# Side-chain edits in a minibinder against a Sphingomonas helix-turn-helix protein

The binder covers a largely helical surface of a helix-turn-helix protein from Sphingomonas, where tryptophan, methionine, leucine and alanine form a nonpolar patch beside an arginine-bearing loop.

Target sequence: MMLRAEKRVRSAVSGGTAVVDSGITFADRVAKGRSRLGLTKRELALRAGLAPRTVTRIEAGAPVSSESKLALQHALGLLPPTAEGGDDADRDMSDVAIGRRLRDLRRARGPLRLALLAWMLGNVTEATLSRIERGLCRPRVGWSDFITDDYALALGFACAKDLGDEIGVET

Starting design, a 72-residue minibinder: SNLSREEREELRERLRDRLNDIFLAIGAEFLRRHRRILAADPGDEEAYRRLDEMHDAVVRAYRRMSREIDAI

Co-folded model of the target and the binder:
Amino acid sequence: MMLRAEKRVRSAVSGGTAVVDSGITFADRVAKGRSRLGLTKRELALRAGLAPRTVTRIEAGAPVSSESKLALQHALGLLPPTAEGGDDADRDMSDVAIGRRLRDLRRARGPLRLALLAWMLGNVTEATLSRIERGLCRPRVGWSDFITDDYALALGFACAKDLGDEIGVET
Amino acid sequence: SNLSREEREELRERLRDRLNDIFLAIGAEFLRRHRRILAADPGDEEAYRRLDEMHDAVVRAYRRMSREIDAI
Repeated sequence: MMLRAEKRVRSAVSGGTAVVDSGITFADRVAKGRSRLGLTKRELALRAGLAPRTVTRIEAGAPVSSESKLALQHALGLLPPTAEGGDDADRDMSDVAIGRRLRDLRRARGPLRLALLAWMLGNVTEATLSRIERGLCRPRVGWSDFITDDYALALGFACAKDLGDEIGVET
Repeated sequence: SNLSREEREELRERLRDRLNDIFLAIGAEFLRRHRRILAADPGDEEAYRRLDEMHDAVVRAYRRMSREIDAI
């Protein structure tokens, strides 16, 4: 399986809002949500932090723990937007500055849609990229690996080093 | 279909891998087009709008094809 290719495509389609249909089961909602995003069960499991067998069982109608249900709902965008705090008191101020610069650069270049940029990057969802730009989390792979040539090219820089220099990240 | 459940799952995974490869190549073309707008006229809002419309169409096509694969 070509993981990078799948991440790029899935980032582009991950921006859907949560959909609630009182006439279908949670298993059905998971299967439909996964299909909408173009994910294999294994890829959904990876996004949700679950074993692939767990996703298979859930789609077959097995009982779902509250933790697994929440993780799947989050990974699939099935939750309504909540008043969750981007709590500024908990944010790393260097992460805030870097995220703000990235957001400003993206907005000045088009603006480039967040969903489209996430697709171009391929290793991050639109939702996660939004949180990174707001300084609410840092990339799982670390800043130096996250700032790629593709990211730089999308923002109008020649290479990852040039973008890194602009935002204060060593690549 | 005369395929077993396991054989259908394998076919779905193979078809999805092919779909994702095609859409990665399309994503690379979108990056090139965006870069051309930036190089030619970064204030050309119509060019960005056209790119966004094409992106919406590609996403709709991907979702439809993914649903068709899942229905196997």

Binder helix 1 lies across target L116, W119, M120, L153 and A154, while helix 2 meets W119 and the loop from R109 to R113. The starting design also reaches target A5, V9, V13 and G38. All structures and binding outcomes here are computed predictions, not measurements. Each design is made from the best design so far and compared with it, and an edit carries forward only where stated.

## The nonpolar patch and its borders

The first design carries H55V, replacing a helix 2 histidine that rests against target A115, L116 and W119. The modelled interaction gets much weaker. The variant cannot be placed reliably, so its contacts are unknown, but valine is probably too short to cover the same surface as the ring.

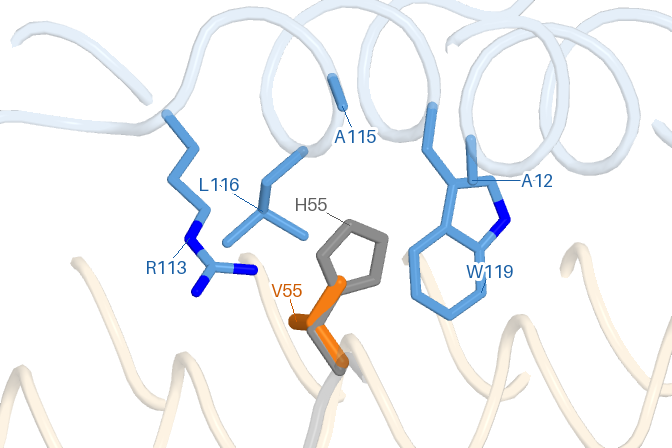
H55V is overlaid on the earlier pose, with the old side chain gray, the new one orange and target residues, including A115, L116 and W119, blue. Throughout, dashed lines are the polar contacts of just the one model drawn; the description keeps to bonds found in a majority of the models.

On helix 1, F30L replaces a phenylalanine that contacts target L116 and W119. This design is a far poorer predicted binder, with no dependable bound arrangement. Leucine is also nonpolar, which suggests that the size or flat face of the ring matters.

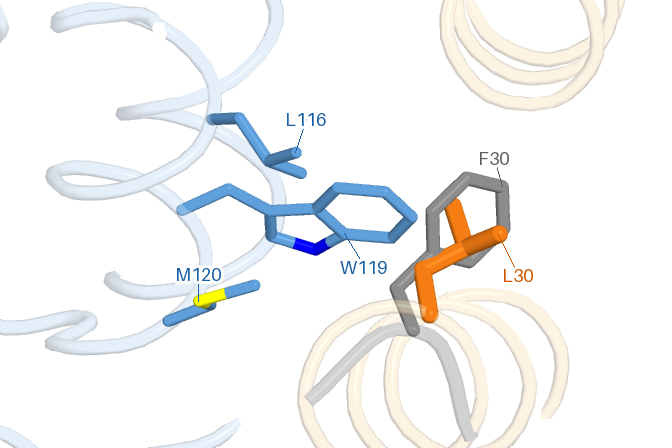
F30L is laid onto the earlier pose beside target L116, W119 and M120.

Y48L changes the helix 2 tyrosine that lies against target R109 and G110. The edit is predicted to diminish binding sharply, and the binder's position becomes uncertain. An aromatic ring can lie along an arginine and the exposed backbone of a glycine, a fit that leucine may be unable to copy.

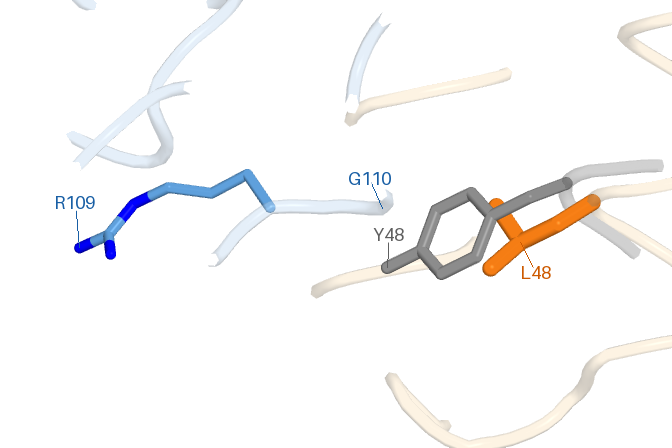
Y48L is superimposed on the earlier pose with target R109 and G110.

R35K exchanges one positive side chain for another on helix 1, where the arginine touches target L153. The design underperforms badly in silico and yields no trustworthy pose. Charge alone seems insufficient, although the contact with L153 does not explain so large a loss.

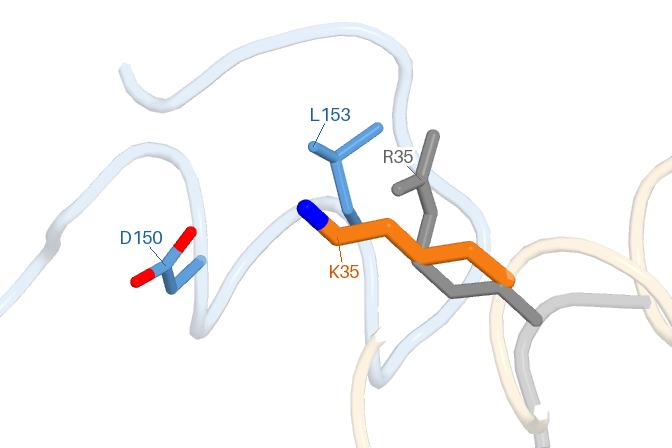
R35K appears with target D150 and L153.

H55L puts leucine in place of the histidine that meets target A115, L116 and W119. It is expected to hurt greatly, and no reliable complex emerges. Since both valine and the longer leucine fare poorly, the site probably favors histidine's flat shape or polar nitrogens over aliphatic bulk.

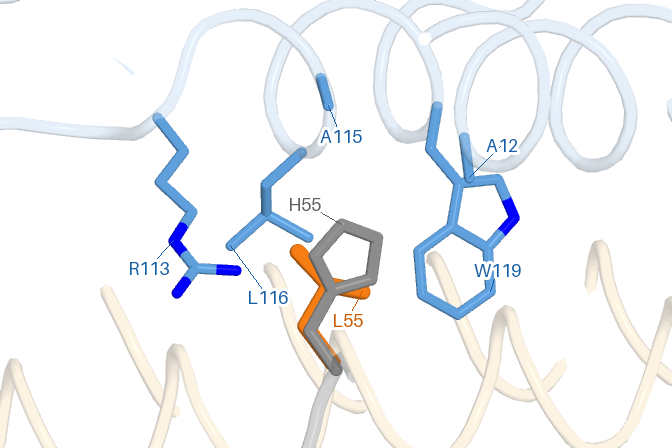
H55L is overlaid on the earlier pose near target A115, L116 and W119.

F30M substitutes a flexible methionine for the ring that sits against target L116 and W119. The modelled interaction becomes far weaker, leaving the new contacts unresolved. Together with F30L, this points to a need for a broad aromatic surface beside the target's tryptophan.

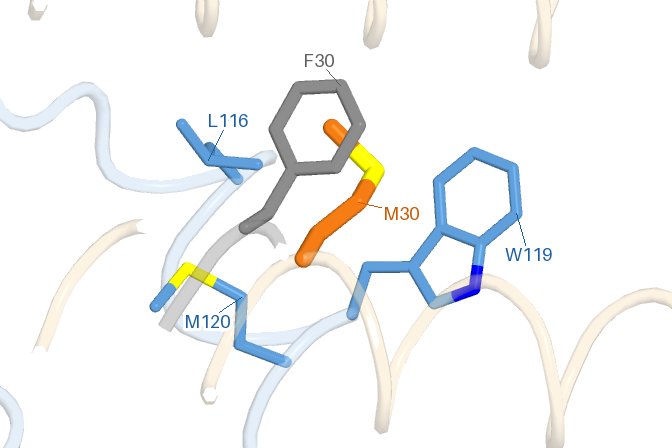
F30M is shown among target L116, W119 and M120.

D52Q removes the charge from a helix 2 aspartate that lies against target R113 and forms a salt bridge with it. The result is a much poorer predicted binder whose placement is unclear. Glutamine can form hydrogen bonds but not an ion pair, which likely accounts for the loss.

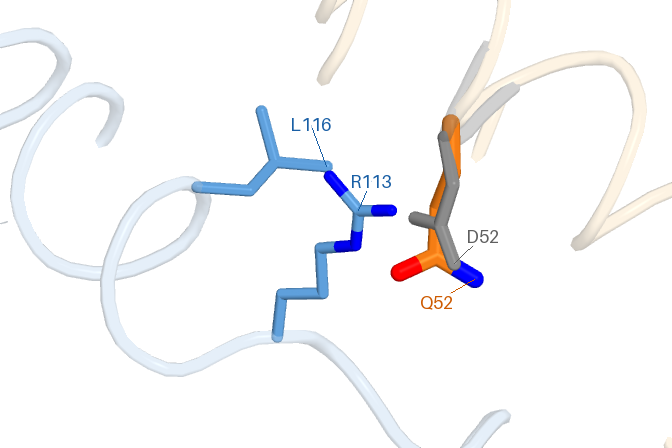
D52Q is laid onto the earlier pose next to target R113 and L116.

## Positions outside the contact surface

V59T adds a hydroxyl in place of a methyl group at a helix 2 position with no persistent target contact. The modelled interaction gets stronger, and the edit carries forward. The binder shifts on the target, but its T59 makes no lasting contact either, so direct contacts do not explain the gain.

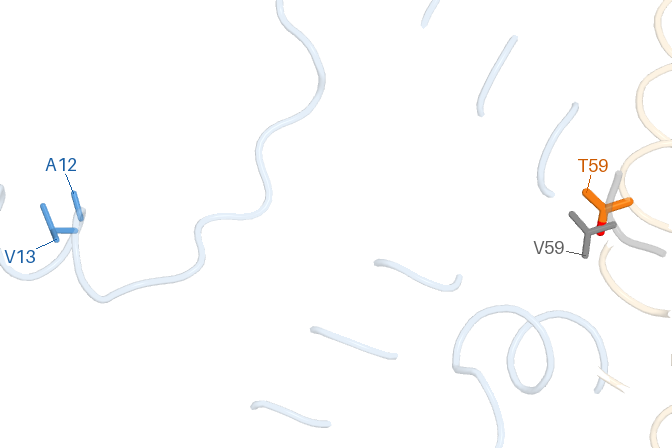
V59T is shown with target A12 and V13.

D17S replaces a helix 1 aspartate that has no regular partner on the target. Predicted binding is about the same as for the best design so far, and the edit is not kept. Although the pose moves, serine also stays unengaged, suggesting that this charge matters little to the interface.

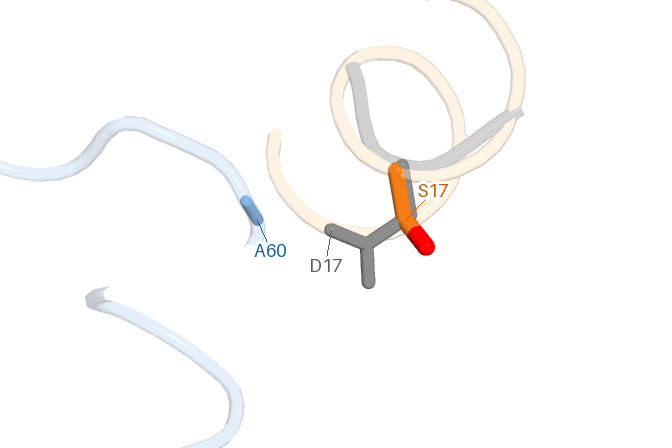
D17S appears near target A60, with the old binder laid onto the new pose.

## The arginine loop and the tryptophan

D52Q is next made in the design carrying T59, where the aspartate has a backbone hydrogen bond to target R113 as well as its packing and salt bridge. The edit is again predicted to diminish binding severely, with no well-defined pose. The same result in both backgrounds supports a need for negative charge opposite this arginine.

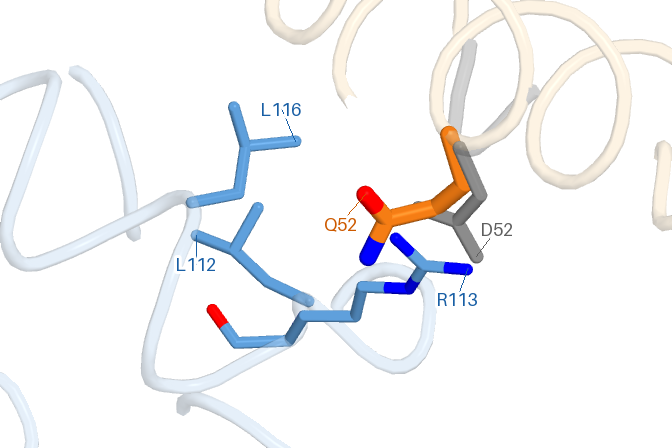
D52Q is superimposed on the earlier pose with target L112, R113 and L116.

V58A trims a helix 2 valine that touches target W119. This design outperforms the best design so far in silico, and A58 is retained alongside T59. Alanine still contacts W119, while the binder repositions and its L24 gains a contact with target G122. The smaller side chain may let the helices settle more comfortably around the tryptophan, and alanine's preference for helices could also contribute.

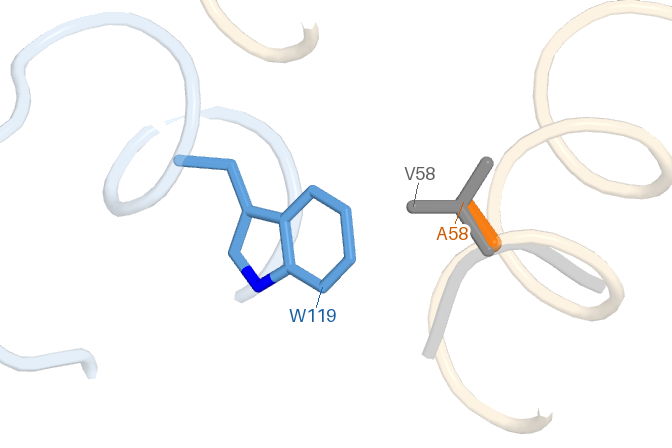
V58A is shown beside target W119, with the old binder overlaid on the new pose.

H34R alters a helix 1 histidine that nestles among target R109, L112, M120 and A154 and hydrogen-bonds to the A154 backbone. The edit is expected to hurt considerably, and the variant has no credible placement. Arginine is probably too long to preserve that hydrogen bond, and it would bring positive charge close to target R109.

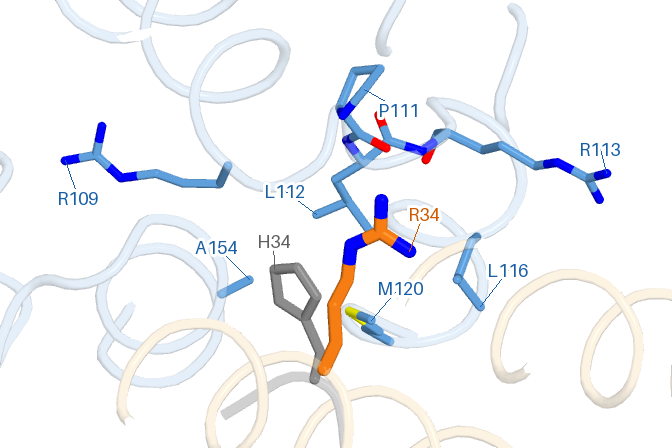
H34R is laid onto the earlier pose amid target residues including R109, L112, M120 and A154.

F23K puts lysine in place of a helix 1 phenylalanine, which in the best design so far rests on target W119. The edit is predicted to boost binding and joins V58A and V59T. The pose adjusts, and lysine keeps the W119 contact. Its hydrocarbon stem may supply enough packing while its charged tip suits a partly exposed site, though the contacts alone do not establish why it is preferred.

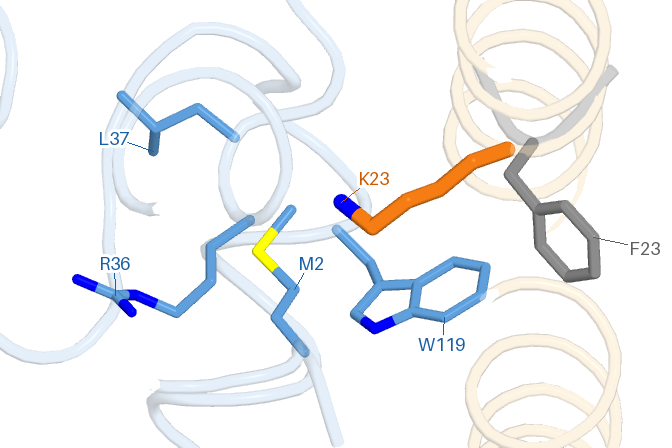
F23K appears with target M2, R36, L37 and W119, the old binder being laid onto the new pose.

## The C-terminal stretch of helix 2

Y62V removes the ring of a tyrosine that now lies against target W119. The modelled interaction is essentially unchanged, and the binder keeps Y62. Valine also reaches W119, so this contact apparently needs neither an aromatic ring nor a hydroxyl.

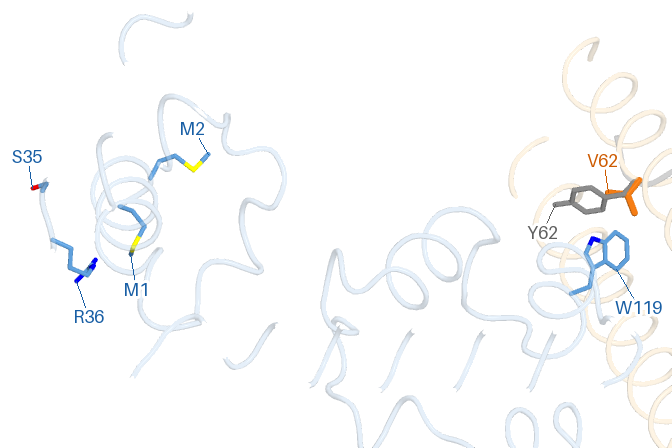
Y62V is shown with target M1, M2, S35, R36 and W119.

Farther along the helix, R67L makes a nonpolar residue of an arginine that lacks any sustained target contact. The design performs comparably in silico and is not carried forward. The pose changes, but leucine finds no stable partner, consistent with a position outside the binding face.

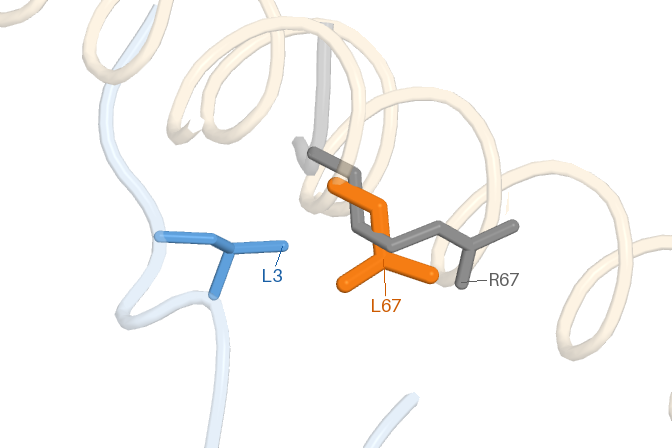
R67L is drawn with target L3.

## The middle of helix 1

G27A adds a methyl group where the binder's glycine only grazes target W119 and M120. This design is a far poorer predicted binder. Alanine packs against W119, and in the altered pose binder K23 gains a backbone hydrogen bond to that residue. However, binder L24 loses target G122 and binder I26 loses W119. The methyl group probably acts as a wedge where glycine allows the helix to approach closely.

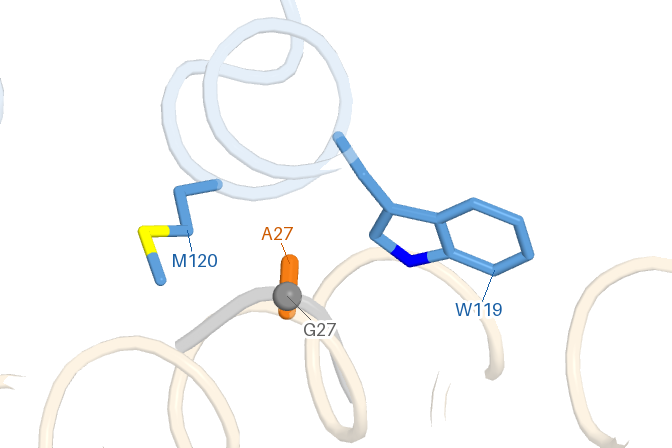
G27A is shown by target W119 and M120, with the old binder superimposed on the new pose.

## The whole interface

The best design overall combines F23K, V58A and V59T. It is a far better predicted binder than the starting design, and its interface is modelled with confidence.

Final sequence: SNLSREEREELRERLRDRLNDIKLAIGAEFLRRHRRILAADPGDEEAYRRLDEMHDAATRAYRRMSREIDAI

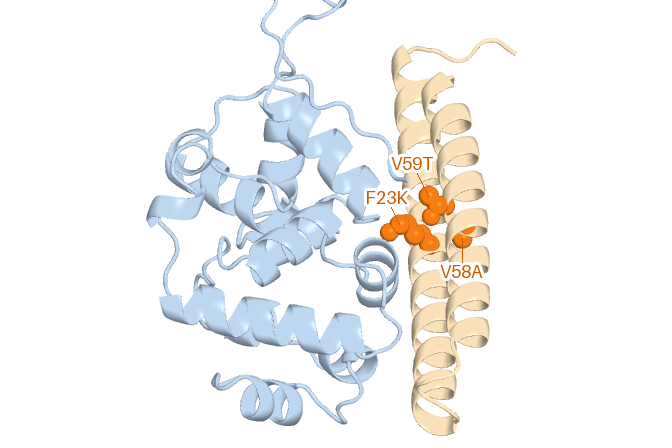
The final complex shows the target in pale blue and the binder in pale orange, with the side chains changed by F23K, V58A and V59T as orange spheres.

The predictions favor a binder that surrounds target W119 and covers the neighboring nonpolar surface with closely fitting rings. Binder F30 lies on target L116, W119 and M120, and binder H55 both packs against W119 and hydrogen-bonds to it. Histidine is preferred at binder position 34, where it bonds to the target's A154 backbone, and arginine at 35, beside target L153. At the target's loop, the predictions favor tyrosine at binder position 48 against R109 and G110, and an acidic residue at 52 opposite R113. Binder L24, I26, L31, L38 and L51 add packing, and D56 also pairs with target R113, although no edit tests these positions.

Close to the tryptophan, small residues are favored, with glycine at binder position 27 and alanine at 58. Lysine suits position 23 and threonine suits 59, for less clear reasons, while 17, 62 and 67 tolerate the substitutions tried. The predictions argue against trading the rings at 30, 48 or 55 for nonaromatic chains, neutralizing 52, placing arginine at 34 or lysine at 35, and adding bulk at 27.